The target was the dockerin domain-containing protein from Acetivibrio mesophilus.

Target sequence: MPTPTHKPTSMPTTTHKPTPITTAICVPTPTPTSSVEILYGDLNNDNNVNSTDVTYMKRFLLGRLNTLPNPEVADVNQDGKINSTDLTILRRYILRRISSLPI

Starting nanobody, numbered sequentially along the chain: QVQLVESGGGLVQAGGSLKVSCAASGRTIKYYDLAWFRQAPGKEREFVSGIDTDGTPHYADSVKGRFTISRDNTKNTVSLQMDSLKPEDTAVYYCAAVVRAGGMPYRPSAWAYWGQGTQVTVSS

Computed backbone of the complex, before any changes:
């Protein structure tokens, strides 16, 4: 059957994922008509969620930051607070003990 | 980036009342500590009142019992009801916002975003 596109989406899985173009698409334009993607956990607004964001959260909680540029993504359990619970959740996410944000 | 715009200032007789409001845009205010500061001519900007993300109000001693701060996260506003006004309350009133951990800061340098101010004048 020469239509592997129906089954061997296996090959498309490799060809399209390596490009982080979707990551670039997450940079919002000033007037999007579609939904704006929110990347929970991206405290420093670099479009990644990694240990740098954990460091950023720690500095915030210690009072060493002037303000958070995007506080919505720091509230990773969506309880309306930005506190040590969010730091714990963010740490667990980066360690792969939580599969997605927000919780 | 949150933008803040004050309104409601004006001229009022001593003993009167006035409400100033601050409309925020660009971000929801629910994560922000919010405050009112004021600056009289020839004086430094001083803390008047603040309200944290939990809705806990704070007041300078000079306004306690006379002023009431409130926030409305749905309307994205913070307001200051000013009763029993005195000529000493005459100033430009500024709205301020910050996202920080810890207690309510009283120093202007701890606040990240500011409105342009609204004039309140209390005549004898």
């Amino acid at each position: 059957m020469p239509t592997p596109t129906h089954k061997p989406t296996s090959m498309p899985t490799t060809t399209h994922k390596p490009t982080p173009i979707t990551t670039a698409i997450c940079v919002p334009t000033p007037t999007p008509t579609s939904s704006v993607e929110i990347l929970y956990g991206d405290l420093n607004n670099d479009n990644n969620v990694n240990s740098t964001d954990v460091t950023y959260m720690k500095r915030f909680l210690l009072g060493r930051l002037n303000t958070l540029p995007n506080p919505e993504v720091a509230d990773v359990n969506q309880d309306g607070k930005i506190n040590s619970t969010d730091l714990t959740i963010l740490r667990r996410y980066i360690l792969r003990r939580i599969s997605s944000l927000p919780i | 980036q949150v933008q803040l715009v004050e309104s409601g200032g004006g001229l009022v007789q001593a003993g009167g009342s006035l409400k100033v409001s601050c409309a925020a845009s660009g971000r929801t205010i629910k994560y922000y500590d919010l405050a009112w500061f004021r600056q009289a001519p020839g004086k430094e900007r001083e803390f008047v009142s603040g309200i944290d993300t939990d809705g806990t109000p704070h007041y300078a001693d000079s306004v306690k019992g006379r002023f009431t701060i409130s926030r409305d996260n749905t309307k994205n506003t913070v307001s200051l009801q000013m009763d029993s006004l005195k000529p000493e309350d005459t100033a430009v009133y500024y709205c301020a916002a910050v996202v920080r951990a810890g207690g309510m800061p009283y120093r202007p340098s701890a606040w990240a975003y500011w409105g342009q101010g609204t004039q309140v004048t209390v005549s004898s």

All structures and effects on binding described here were computed, and none was tested in the laboratory.

## Mutant 1: two CDR3 positions

The first mutant introduced p.Val98Thr + p.Ala101Tyr into the starting nanobody. Val98 had rested against target Thr67, and Ala101 against target Phe60 and Leu61. The mutant was superior by the score and became the template, the design on which further substitutions were made.

Thr98 hydrogen-bonded to target Thr67 and the backbone of target Asn66, while Tyr101 kept the alanine's partners and also reached target Asn83. Elsewhere, binder Ser109 gained a backbone hydrogen bond to target Asn66, and binder Arg27 lost its hydrogen bond to target Asn70 and its salt bridge with target Glu72. A hydroxyl beside a polar loop and a ring over a hydrophobic patch were both plausible gains, but this mutant could not separate them.

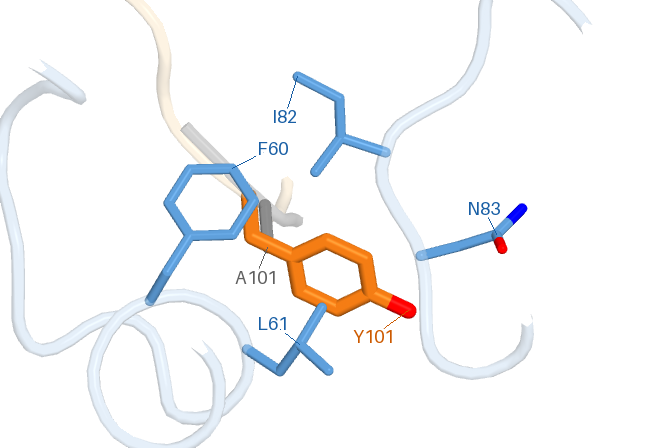
The p.Ala101Tyr substitution is shown with the old side chain in gray, the new one in orange, and target Phe60, Leu61, Ile82 and Asn83 in blue. Here and below, any dashes link polar atoms that lie close in one sampled model; some don't hold up in repeat predictions, and the text doesn't count them.

## Mutant 2: CDR2 and CDR3

Next came p.Thr56Asn + p.Met104Phe, at two binder positions with no lasting contact with the target. The mutant ranked about level with the template, which was kept.

Neither new side chain engaged the target, although binder Arg100 picked up a hydrogen bond to the backbone of target Gly63. Both positions probably lay too far from the interface for these changes to matter.

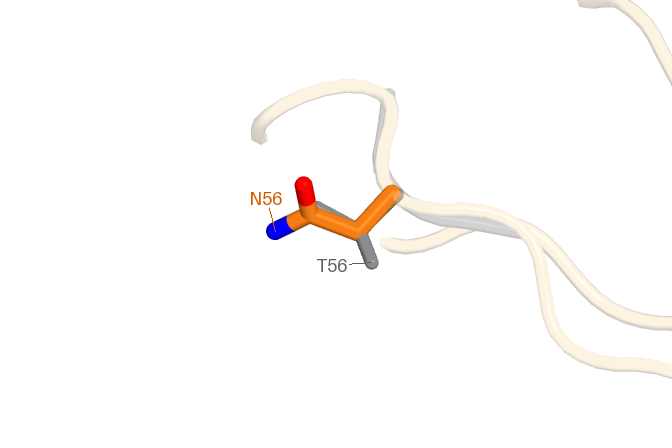
The p.Thr56Asn substitution is shown, with no target residue near enough to draw.

## Mutant 3: two tyrosines

In p.Tyr31Leu + p.Tyr101Ser, two aromatic residues were replaced. Tyr31 in CDR1 had lain against target Pro71, Glu72, Asp75, Gly80 and Ile82 and hydrogen-bonded to Asp75, while Tyr101 had covered target Phe60, Leu61 and Asn83. This mutant ranked far lower than the template and was dropped.

It could not be placed reliably on the target. Leucine lacks tyrosine's flat face and hydroxyl, and serine lacks its bulk, so either loss, or both, could have been responsible.

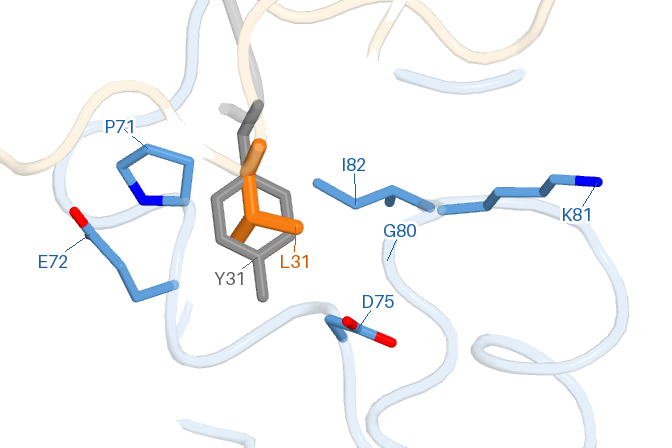
The p.Tyr31Leu substitution is shown beside target Pro71, Glu72, Asp75, Gly80, Lys81 and Ile82.

## Mutant 4: positions 56 and 98

The pair p.Thr56Asn + p.Thr98Val combined a change away from the interface with a return to the starting valine. Thr98 had been hydrogen-bonded to target Thr67 and the Asn66 backbone. By the score the mutant was far inferior, and the template stayed.

The modeled binding mode was uncertain. Because Asn56 had been tolerated in mutant 2, suspicion fell on Val98, which resembles threonine in shape but cannot form side-chain hydrogen bonds. The starting design had docked with valine there, however, so any need for the hydroxyl seemed to depend on context.

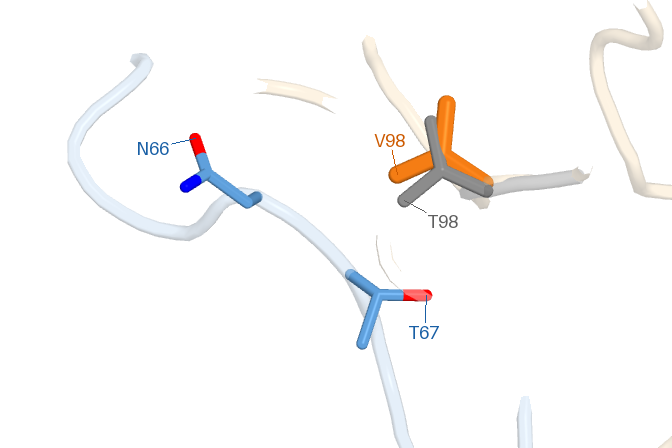
The p.Thr98Val substitution is shown near target Asn66 and Thr67, with the mutant laid onto the template's pose.

## Mutant 5: positions 100 and 113

Two CDR3 residues changed in p.Arg100Gly + p.Tyr113Arg. Arg100 had formed a hydrogen bond with target Asn66, and Tyr113 had leaned on target Thr67. The mutant fell far below the template in rank and was discarded.

No dependable arrangement of the complex emerged. Glycine removed a polar side chain and may have loosened CDR3, while arginine put a flexible, charged group in place of a ring. Their separate effects were unknown.

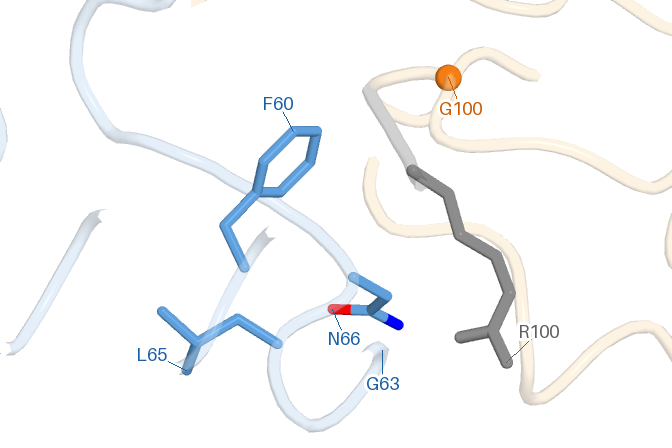
The p.Arg100Gly substitution is shown with target Phe60, Gly63, Leu65 and Asn66.

## Mutant 6: position 101

The single substitution p.Tyr101Thr altered the residue spanning target Phe60, Leu61 and Asn83. It ranked far lower, so Tyr101 was retained.

Thr101 still touched Phe60 and Leu61 but no longer reached Asn83, and the backbone hydrogen bond from binder Ser109 to target Asn66 disappeared. With only one residue changed, this was direct evidence that position 101 mattered. A short, branched side chain probably covered too little of the hydrophobic patch.

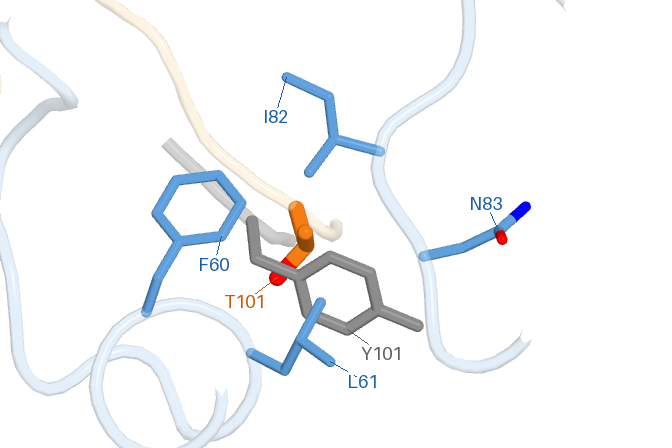
The p.Tyr101Thr substitution is shown against target Phe60, Leu61, Ile82 and Asn83.

## Mutant 7: position 112

With p.Ala112Pro, proline replaced a CDR3 alanine that had touched target Thr67. The result was inferior to the template by the score and was not adopted.

Pro112 kept that contact, but binder Ser109 lost its backbone hydrogen bond to target Asn66. Proline restricts the backbone, and in this version of CDR3 it may have shifted the neighboring residues without providing a contact in return.

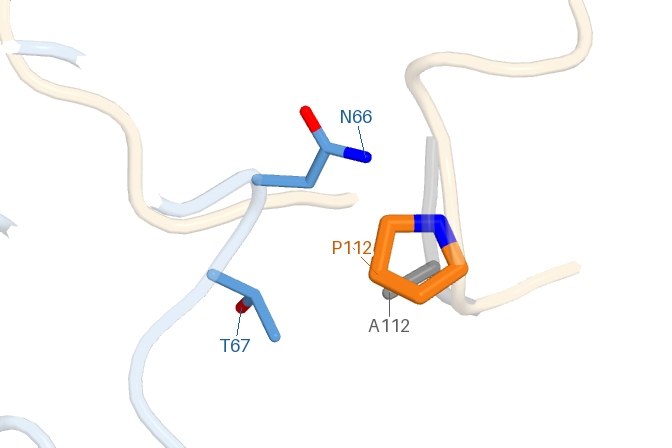
The p.Ala112Pro substitution is shown near target Asn66 and Thr67, with the template laid onto the mutant's pose.

## Mutant 8: CDR1 and CDR3

This mutant carried p.Tyr32Pro + p.Ala110Gly. Tyr32 had sat against target Pro71, whereas Ala110 had only grazed target Asn66. The pair ranked far lower, leaving the template unchanged.

The prediction did not settle on a trustworthy complex. Proline removed an aromatic contact and could have distorted CDR1 next to Tyr31, and glycine could have made CDR3 more mobile. Neither explanation was tested separately.

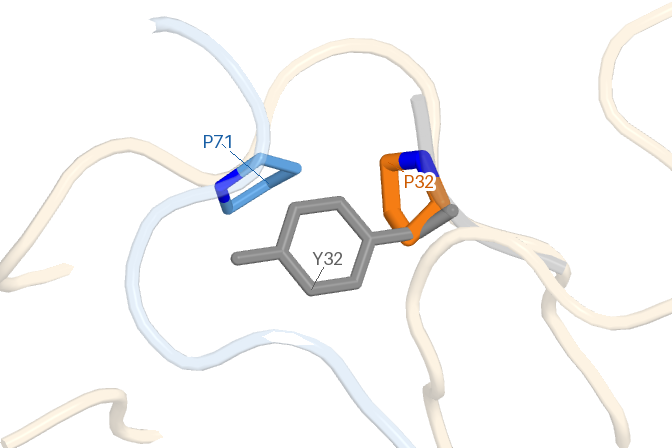
The p.Tyr32Pro substitution is shown beside target Pro71, with the mutant laid onto the template's pose.

## Mutant 9: positions 105 and 112

In p.Pro105Ser + p.Ala112Pro, one proline left CDR3 and another entered it. Pro105 had made no persistent target contact, and Ala112 had rested on target Thr67. The mutant ranked higher and took over as the template.

Ser105 remained clear of the target, but Pro112 now met both Asn66 and Thr67. Binder Val99 exchanged its backbone hydrogen bond to target Thr67 for a backbone-to-backbone bond with target Asn66. Binder Arg100 packed against Asn66, and binder Ser109 lost its bond to that residue.

Since Pro112 alone had ranked lower, Ser105 made the difference between mutants 7 and 9. Freeing the backbone at 105 may have let the loop accommodate proline at 112, although Ser105 was never tried alone.

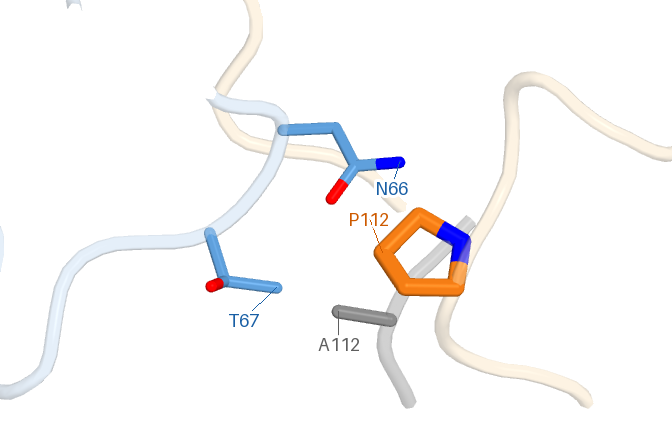
The p.Ala112Pro substitution is shown with target Asn66 and Thr67.

## Mutant 10: position 113

The substitution p.Tyr113Asn replaced the ring lying against target Thr67. It proved far inferior by the score, and the tyrosine stayed.

Asn113 only brushed Thr67. Target Asn66 also lost its backbone bond with binder Val99 and its packing with binder Arg100 and Pro112. These wider losses suggested that the ring helped hold CDR3 against the target loop, a role consistent with mutant 5, which had also lacked it.

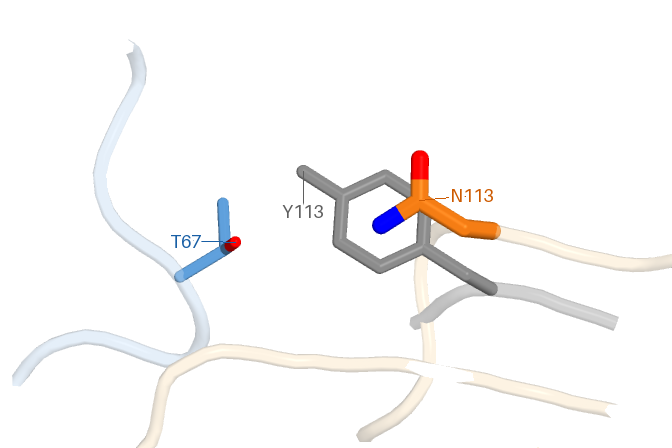
The p.Tyr113Asn substitution is shown next to target Thr67.

## Mutant 11: position 100

In p.Arg100Leu, leucine replaced the arginine packed against target Asn66. The mutant ranked far lower than the template and was set aside.

Leu100 still touched Asn66, but binder Val99 lost its backbone bond to that residue, instead bonding to and packing against target Thr67. In CDR1, Arg27 lost its hydrogen bond to the backbone of target Pro69 and its contact with target Asn70. A purely hydrophobic side chain may have suited this polar site poorly and shifted the nanobody's seating.

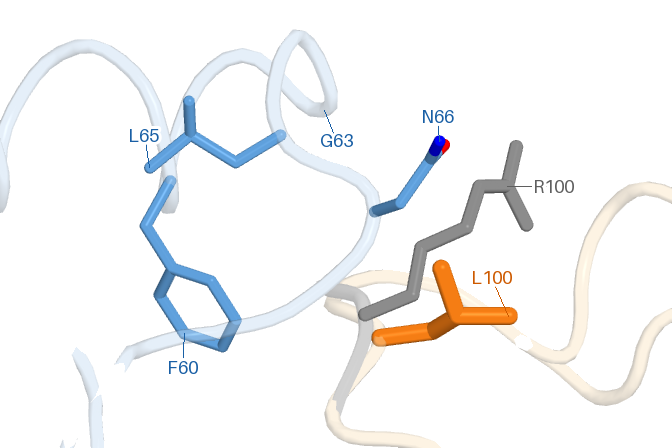
The p.Arg100Leu substitution is shown among target Phe60, Gly63, Leu65 and Asn66.

## Mutant 12: position 33

The CDR1 substitution p.Asp33Asn removed a negative charge from a residue with no regular target contact. The score placed this mutant above the template, and it was carried forward.

Asn33 did not engage the target either, and the only addition was packing between binder Val99 and target Thr67. The contacts did little to explain the gain, which may have arisen indirectly through the nanobody's own loops.

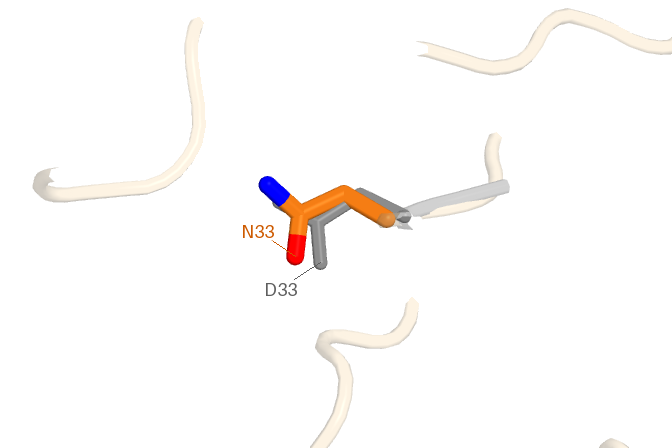
The p.Asp33Asn substitution is shown, with no target residue within drawing range.

## Mutant 13: positions 100 and 101

Adjacent residues changed in p.Arg100Asn + p.Tyr101Phe. Arg100 had lain against target Asn66, and Tyr101 against target Phe60, Leu61 and Asn83. This combination was inferior by the score and was not kept.

Asn100 packed against target Gly63 and hydrogen-bonded to its backbone and to target Asn66, which binder Val99 now also packed against. Phe101 retained Phe60 and Leu61 but lost Asn83. The missing tyrosine hydroxyl may have mattered, as may the loss of arginine's length and charge. In either case, added hydrogen bonds did not ensure a higher rank.

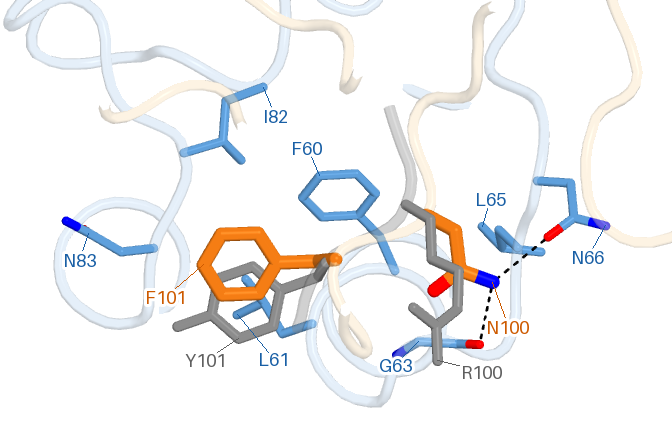
The p.Arg100Asn + p.Tyr101Phe substitutions are shown with target Phe60, Leu61, Gly63, Leu65, Asn66, Ile82 and Asn83.

## Mutant 14: positions 27 and 101

The next pair was p.Arg27Tyr + p.Tyr101Asn. Arg27 had hydrogen-bonded to the backbone of target Pro69 and touched target Asn70, while Tyr101 had spanned target Phe60, Leu61 and Asn83. The mutant ranked far lower, and the template was retained.

Tyr27 reproduced the arginine's contacts. Asn101 touched Phe60 and Leu61 and bonded to the Leu61 backbone, but fell short of Asn83. Given the result with threonine, the smaller residue at 101 was the likelier cause, though a cost from Tyr27 could not be excluded.

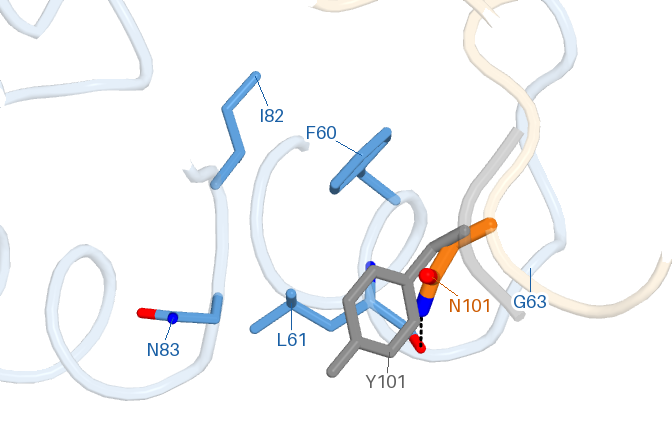
The p.Tyr101Asn substitution is shown with target Phe60, Leu61, Gly63, Ile82 and Asn83.

## Mutant 15: positions 31 and 98

In p.Tyr31Phe + p.Thr98Asn, two hydroxyl-bearing residues were exchanged. Tyr31 had hydrogen-bonded to target Asp75 while packing against it and against Pro71, Glu72, Gly80 and Ile82. Thr98 had bonded to the backbone of target Asn66. By the score the mutant was inferior, and it was rejected.

Phe31 preserved the packing but not the hydrogen bond, and Asn98 made only slight contact with target Asn66. Binder Arg100 switched from packing to hydrogen bonding with Asn66, and binder Tyr113 gained a bond to target Thr67. These apparently did not compensate for the two lost bonds, whose individual importance remained unresolved.

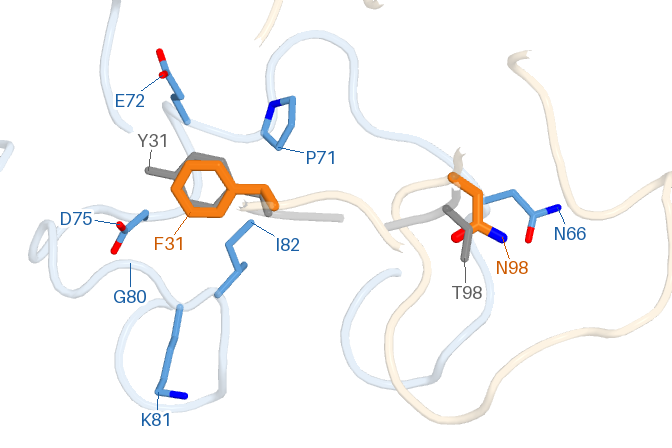
The p.Tyr31Phe + p.Thr98Asn substitutions are shown with target Asn66, Pro71, Glu72, Asp75, Gly80, Lys81 and Ile82.

## Mutant 16: position 107

The substitution p.Arg107Leu changed a CDR3 residue that had no sustained contact with the target. Its rank was essentially unchanged, and the template kept Arg107.

Leu107 likewise stayed off the target, which probably explained why exchanging a charged side chain for a hydrophobic one mattered so little.

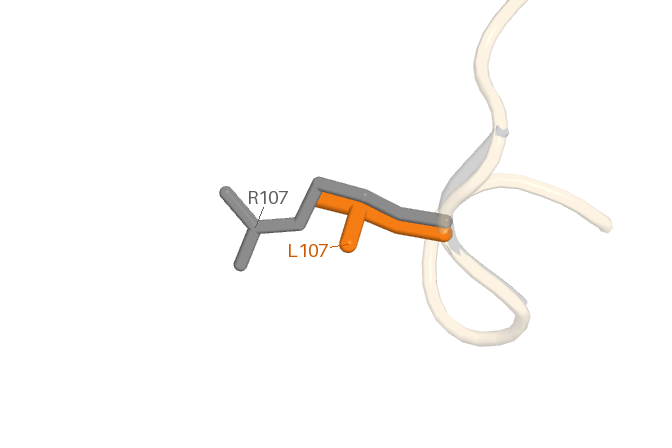
The p.Arg107Leu substitution is shown, with no target residue close enough to include.

## The resulting design

Mutant 12 was the best design overall, carrying p.Asp33Asn + p.Val98Thr + p.Ala101Tyr + p.Pro105Ser + p.Ala112Pro relative to the start. It ranked far higher than the starting nanobody, and its interface was predicted with confidence.

Final sequence: QVQLVESGGGLVQAGGSLKVSCAASGRTIKYYNLAWFRQAPGKEREFVSGIDTDGTPHYADSVKGRFTISRDNTKNTVSLQMDSLKPEDTAVYYCAATVRYGGMSYRPSAWPYWGQGTQVTVSS

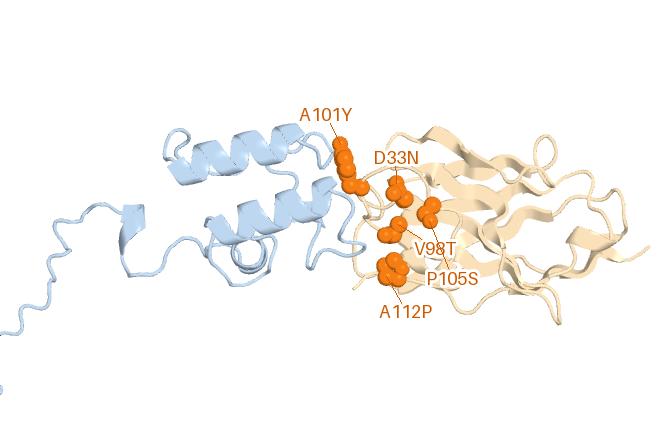
The whole final complex is shown with the target in pale blue, the binder in pale orange, and the side chains that differ from the start as orange spheres.

## What the predictions favored

The predictions favored tyrosines at binder positions 31 and 101. Tyr31 covered the target surface from Pro71 to Ile82 and hydrogen-bonded to Asp75, with Tyr32 and Arg27 adding contacts along target residues 69 to 71. Tyr101 covered the helical Phe60 and Leu61 and extended to Asn83. Every mutant that replaced either tyrosine ranked lower, although only position 101 was changed alone.

Along the target's Asn66 and Thr67, the preferred binder residues were a small hydrogen-bonding threonine at 98, arginine at 100 and an aromatic ring at 113. Binder Val99, never varied, bonded through its backbone to target Asn66 and packed against target Phe60, Thr67, Leu68 and Pro71. Proline at 112 was favored only alongside serine at 105, and asparagine was preferred to aspartate at 33 despite making no steady contact.

The clearest things to avoid were a small polar residue at 101 or 113, leucine at 100, and proline at 112 while Pro105 remained. The substitutions at 56, 104 and 107 in mutants 2 and 16, all away from the target, made little difference to predicted binding.